Researcher: The target is the sensor histidine kinase TodS from Lipirellulaceae's place of record.

Target sequence: MIATAHRQKSTKMSLAVHTPRILCVDDDPDLHTNLELRMQIYDVKIERAFYGMQGIVEAAHTLPDLILMDHAMPNGDGEYLLQCIKSNRATANIPIIVLTGMRDPVLRNRLIAGGADVFLNKPIAFDDLVHEMSRFIDLRLREDEGGNPC

Starting binder: PSQEEIMMKDFRKLFREYVIENGLSADADPDDFIDSLSLDEDQKQKFKNMVKEHKDDMKEFRKELREELEKQ

Backbone model:
Amino acid sequence: MIATAHRQKSTKMSLAVHTPRILCVDDDPDLHTNLELRMQIYDVKIERAFYGMQGIVEAAHTLPDLILMDHAMPNGDGEYLLQCIKSNRATANIPIIVLTGMRDPVLRNRLIAGGADVFLNKPIAFDDLVHEMSRFIDLRLREDEGGNPC
Amino acid sequence: PSQEEIMMKDFRKLFREYVIENGLSADADPDDFIDSLSLDEDQKQKFKNMVKEHKDDMKEFRKELREELEKQ
């Protein structure tokens, strides 16, 4: 019951409140499953894409509020995904968080110059990821159906 | 592999899914597929040019796709 006053205002506004849409582009199905499980406490929609061109098409089709992308995708260099997103007027303003396991300052500089908004090195603490995501989208806790905790 | 080789591999994956999911033949026009995407016109033209520049790869891919569909 911690947000009672905000809940009352939010209930009136929640008829118009937008659930943020996140597109995650990564070739690893376990990463997608892990992210979705950890994000279950938040009111968000998460879409999957497994390679660069799939991500480009999904971004243009669904117009997400935020893109998470792994730089180290086999076959689909994150640079071409980033280039295509930023060159399309409909998707160019979508914030992009790049996740990477490699410490390569040349690559980091190229991705930032290409328009990446945030660059996080793996392993990423989930709280750090949530902190960065919250800069771009409203992460509200998901409500339980059927009422108050006992 | 070059950036265009990476993009062509991704395109062939996506086009195959389009053909199968819509019950189309291997003779489906890649330009029609590209036009159906929610992309801006400059991006669509870029992809059309890329596919045209790799038409031999697409010919081989279509042969493989036709054989796959006939086994169904």

How does this 72-residue minibinder sit on its target?

Modeller: All the structures and outcomes here are computed, not measured. The binder's first helix makes most of the contacts. Its Q3, I6 and M7 rest on target Y80, with I6 and K9 meeting target N75. Binder D10 hydrogen-bonds to target Y80 and the backbone of G52 and M53, while binder F11, K13 and L14 cover target Y51, M53 and V57 between them.

From a binder loop, L37, S38 and D40 reach target V57, A60 and N88, respectively. In the binder's third helix, Q43 hydrogen-bonds to target N88 and the C84 backbone, and F47 lies against target M53.

Researcher: Call the best design so far the parent. What does the replacement L14Y do to it?

Modeller: L14Y is expected to reduce affinity. The leucine lies on target M53 and V57, whereas the tyrosine turns to target Y51 and Q54 and hydrogen-bonds to Q54. That polar contact apparently does not repay the lost nonpolar packing, so the parent stays.

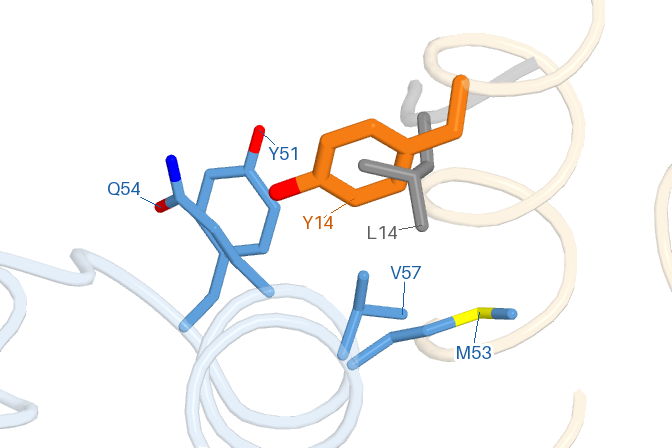
L14Y beside target Y51, M53, Q54 and V57, with the old side chain gray, the new one orange and target residues blue. Each close-up shows one of several predicted models, with close polar atoms joined by dashes; the text counts only contacts that most of the models share.

Researcher: What about S38D, in the loop?

Modeller: S38D is predicted to be advantageous. Serine meets only target A60. Aspartate keeps that contact and also reaches target H61, forming a hydrogen bond. A carboxylate is a good acceptor for a histidine's ring NH, which plausibly explains the gain. This mutant becomes the parent.

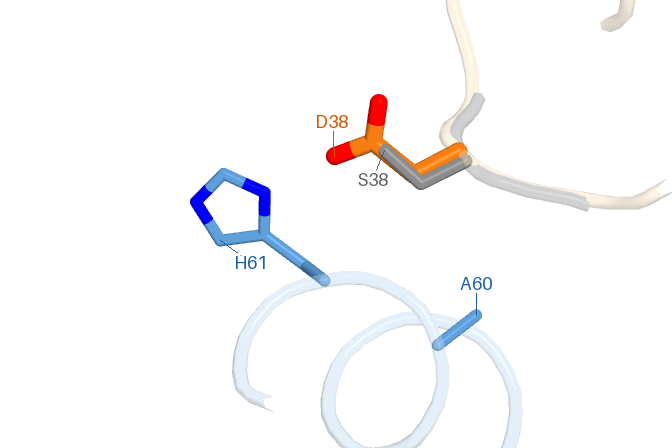
S38D with target A60 and H61.

Researcher: Suppose L14A and D38I come together?

Modeller: The pair is a large predicted loss. Isoleucine keeps target A60 and makes a backbone hydrogen bond to target N88, but loses H61. Alanine retains target M53 and adds Y51. Elsewhere, binder E17 and D40 gain target Y51 and R89, while binder D10 loses its packing on M53 and Q43 its bond to N88. Losing H61 may matter, but the replacements cannot be separated.

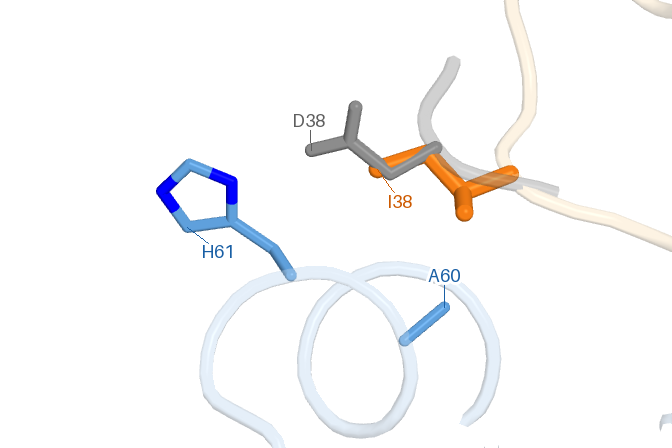
D38I with target A60 and H61.

Researcher: And L14Y on the parent carrying D38?

Modeller: It is predicted to destabilize the complex. Here leucine contacts only target M53, and tyrosine spreads over Y51, M53 and V57. The contacts do not explain the result, but they show that touching more of the target need not mean fitting better.

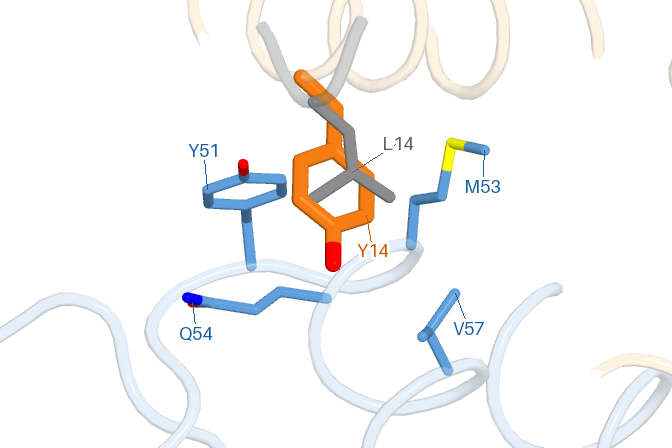
L14Y with target Y51, M53, Q54 and V57.

Researcher: How does I6H fare, earlier in that helix?

Modeller: I6H is expected to reduce affinity sharply. In this parent, isoleucine nestles against target N75, G76, D77 and Y80. Histidine only grazes target P74, N75 and D77 and leaves Y80. A flat, polar ring seems a poor substitute for a branched hydrocarbon here.

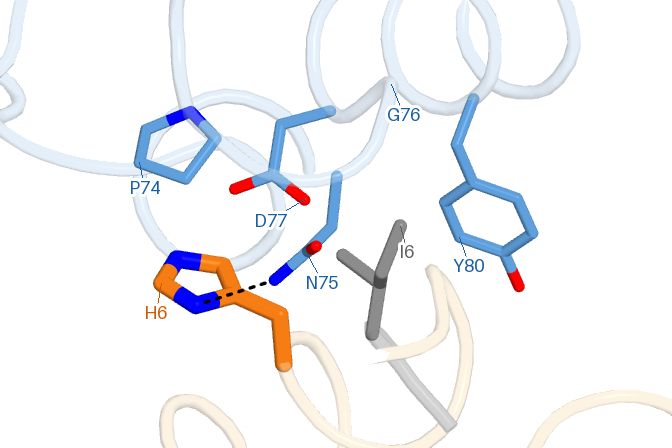
I6H with target P74, N75, G76, D77 and Y80.

Researcher: What happens with D40E?

Modeller: D40E is predicted to be tolerated, with essentially no change. Both side chains lie against target N88 and carry the same charge, so this loop position appears to have room for the extra methylene. The parent keeps D40.

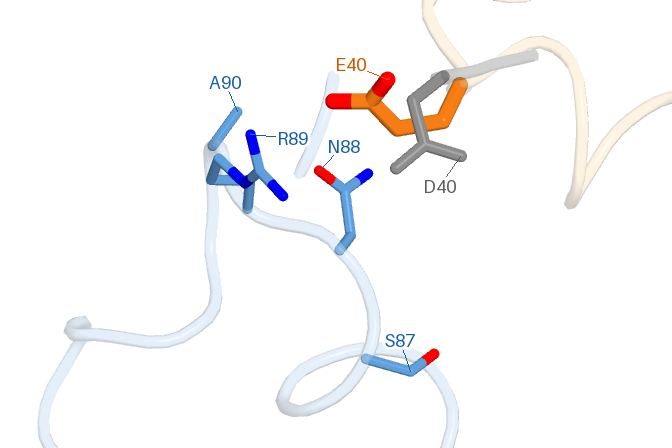
D40E with target S87, N88, R89 and A90.

Researcher: And its neighbor, with L39Y?

Modeller: That is predicted to be severely damaging. The leucine only brushes target I56, A60 and N88, yet the tyrosine mutant cannot be placed on the target with confidence. The ring may be too bulky, or leucine may support the loop's shape. With no reliable structure, both are guesses.

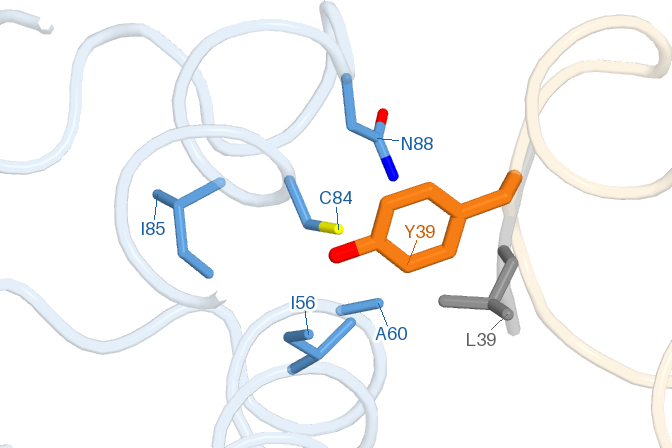
L39Y with target I56, A60, C84, I85 and N88.

Researcher: What does M7P do in the first helix?

Modeller: M7P brings a large predicted loss. Proline still touches target Y80, as methionine does, but binder Q3 loses its packing on Y80 and its hydrogen bond to target Q83. Proline lacks the backbone NH that would bond to Q3 one turn earlier, so it probably distorts the start of the helix.

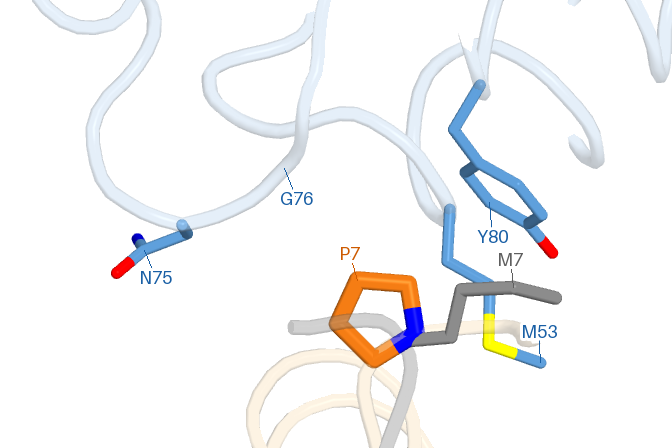
M7P with target M53, N75, G76 and Y80.

Researcher: What about L37F with F47W?

Modeller: Together they are expected to enhance affinity. At binder position 37, phenylalanine keeps leucine's contact with target V57. At 47, tryptophan extends from target M53 onto I56 and V57, a nonpolar patch that should suit a broad ring. Binder L39 also settles on target A60, and D40 gains hydrogen bonds involving backbone with target N88 and R89, while binder Q43 lets go of N88. Neither replacement appears alone, so the credit is shared. This mutant is the new parent.

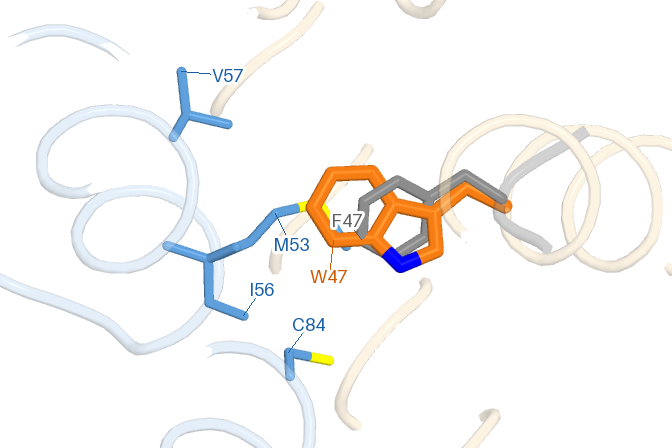
F47W with target M53, I56, V57 and C84.

Researcher: From there, how do I6L and F37E fare together?

Modeller: They are predicted to destabilize the complex greatly, and no dependable binding mode emerges. In the parent, I6 rests on target N75 and Y80, and F37 on target V57. A charge beside that valine seems unfavorable, though leucine's different branching could also contribute.

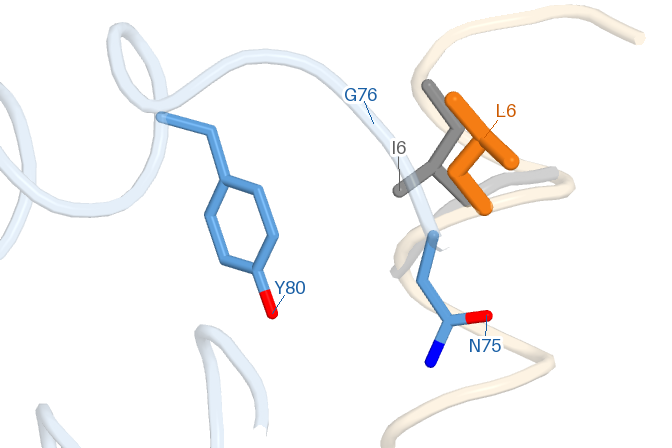
I6L with target N75, G76 and Y80, the mutant overlaid on the parent's pose.

Researcher: What does L14Y do with F37 and W47 in place?

Modeller: Here it is a large predicted loss. The parent's leucine fits against target Y51, M53 and Q54, and its backbone hydrogen-bonds to Y51. The mutant's placement is too uncertain to read contacts from. Tyrosine has now fared worse in each parent, which suggests its size or shape suits this spot poorly.

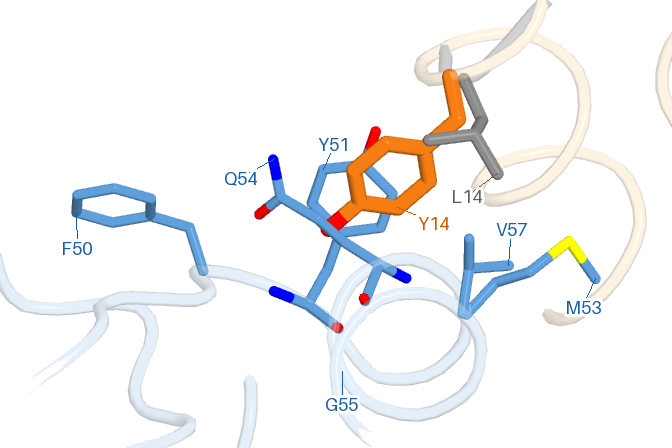
L14Y with target F50, Y51, M53, Q54, G55 and V57, the mutant overlaid on the parent's pose.

Researcher: And K9R alongside L14Y?

Modeller: That mutant is expected to reduce affinity greatly. Arginine, like lysine, hardly reaches target N75. Tyrosine keeps target Y51 and M53 but loses Q54 and the backbone bond. Binder D10 also loses its packing on target M53, and binder D38 and L39 leave target A60. L14Y alone could account for the outcome, so little is learned about arginine.

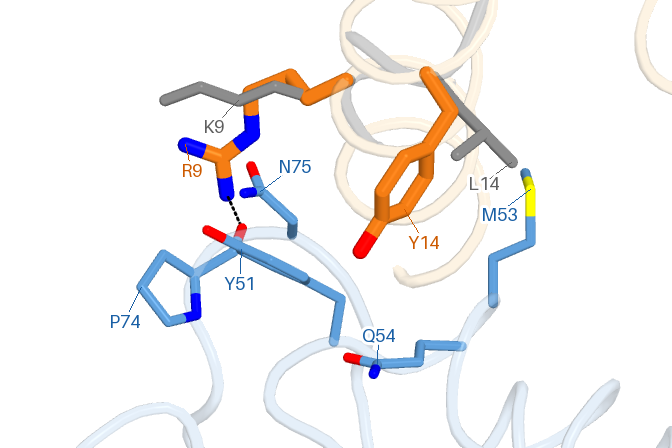
L14Y and K9R with target Y51, M53, Q54, P74 and N75, the parent overlaid on the mutant's pose.

Researcher: What about D10E with M50I?

Modeller: The combination is predicted to be highly damaging, with no trustworthy pose. Binder M50 only skims target M53, whereas D10 packs against target Y51 and M53 and hydrogen-bonds to Y80 and the G52 and M53 backbone. A longer side chain could misplace that carboxylate, although M50I might instead disturb the binder's own packing.

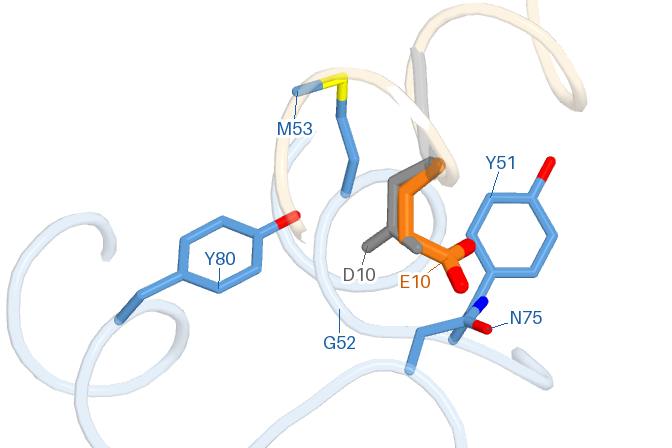
D10E with target Y51, G52, M53, N75 and Y80, the mutant overlaid on the parent's pose.

Researcher: How about Q3M?

Modeller: A large loss is predicted for Q3M. Methionine keeps glutamine's contact with target Y80 and adds Q83, but the interface rearranges. Binder W47 trades target I56 and V57 for Y80, binder F37 and L39 pick up M53 and I56, and binder D10 stops packing on M53. The cost may lie in those shifts, though the contacts do not show why methionine causes them.

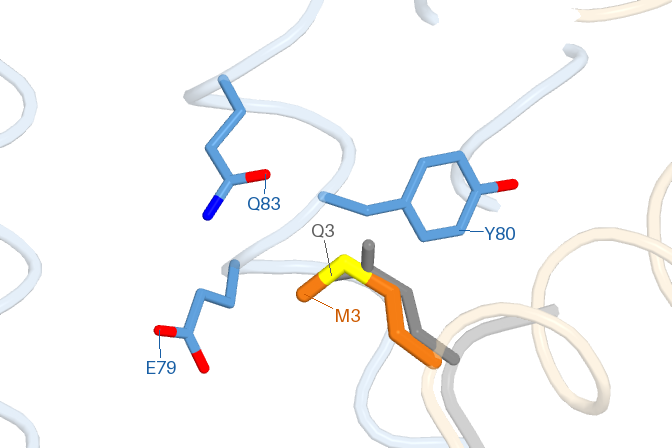
Q3M with target E79, Y80 and Q83.

Researcher: And Q3M combined with L14Y?

Modeller: This is predicted to destabilize the complex strongly, as each replacement does alone. Methionine stays on target Y80, and tyrosine adds target V57 but loses the backbone bond to Y51. Binder F37 and W47 gain target M53 and Y80, yet binder I6 leaves Y80, and D10 loses its packing and hydrogen bond with M53. The first helix seems less well seated.

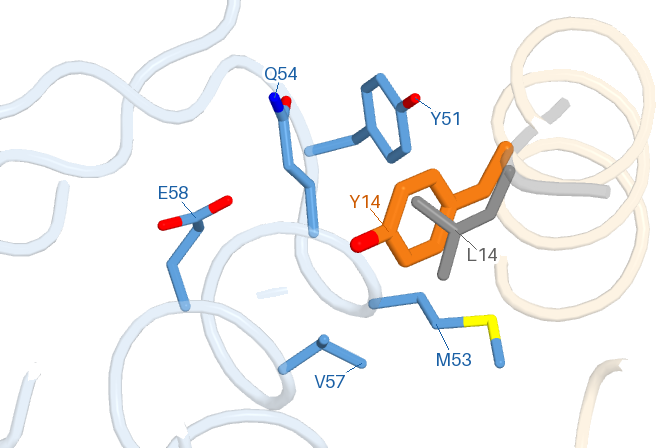
L14Y with target Y51, M53, Q54, V57 and E58.

Researcher: What does K9Y do?

Modeller: K9Y is expected to reduce affinity substantially. Both side chains merely graze target N75, so the local contacts offer no explanation. Further away, binder D10 again loses its packing and bond with target M53, and binder W47 leaves target I56 for Y80, while binder F37 and L39 gain M53 and I56. The effect is probably indirect.

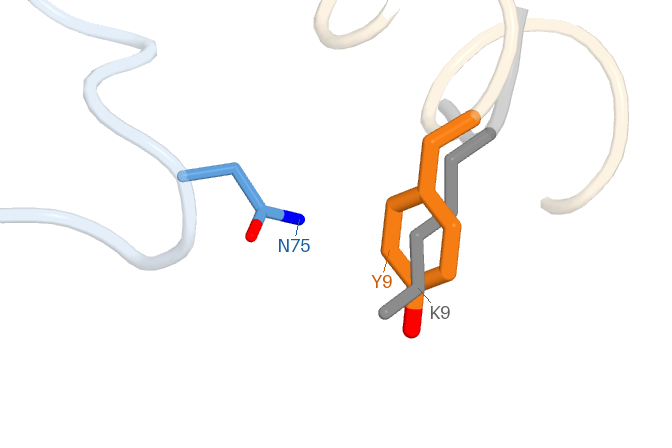
K9Y with target N75.

Researcher: And D10Y?

Modeller: D10Y is predicted to be very damaging, and the mutant's position on the target is unresolved. Aspartate's compact carboxylate can accept hydrogen bonds from the target's G52 and M53 backbone and from Y80. A bulky, neutral tyrosine is unlikely to reproduce that arrangement. The parent stays.

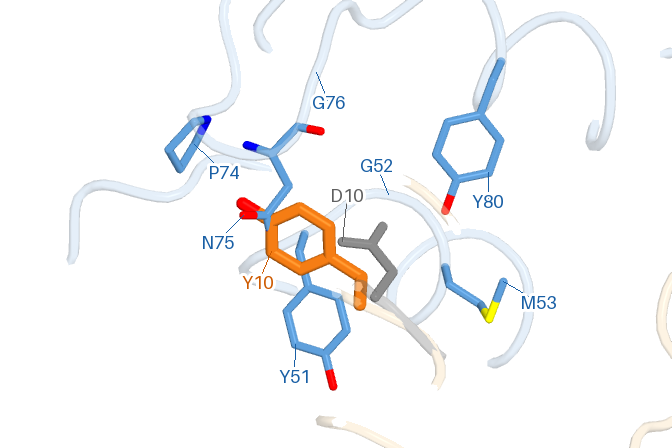
D10Y with target Y51, G52, M53, P74, N75, G76 and Y80, the mutant overlaid on the parent's pose.

Researcher: Which design comes out best overall?

Modeller: The one carrying L37F, S38D and F47W. It is a large predicted gain over the start, and its interface is modelled with confidence.

Final binder: PSQEEIMMKDFRKLFREYVIENGLSADADPDDFIDSFDLDEDQKQKWKNMVKEHKDDMKEFRKELREELEKQ

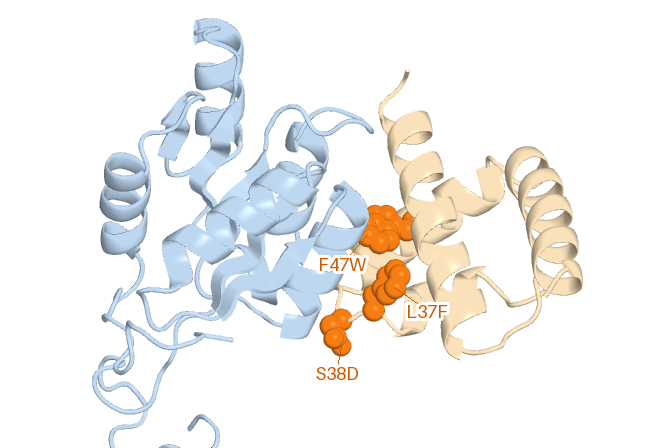
The whole final complex, with the target pale blue, the binder pale orange and side chains that differ from the start as orange spheres.

Researcher: So what does this target want from a binder?

Modeller: The predictions favor an intact first helix with aspartate at position 10, bonded to target Y80 and the G52 and M53 backbone. Around it they favor nonpolar side chains: I6 and M7 on target Y80, F11 on target M53, and L14 against target Y51, M53 and Q54. The target's M53, I56 and V57 patch appears to suit the aromatic pair F37 and W47. In the binder loop, they favor aspartate at 38 for target H61, leucine at 39 by target A60, and an acid at 40, where the final design's aspartate forms a salt bridge with target R89.

They argue against tyrosine at binder positions 9, 10, 14 and 39, histidine at 6, proline at 7 and methionine at 3. Even peripheral residues deserve caution, since replacements there can come with a loosening of binder D10 from target M53 and a large predicted loss.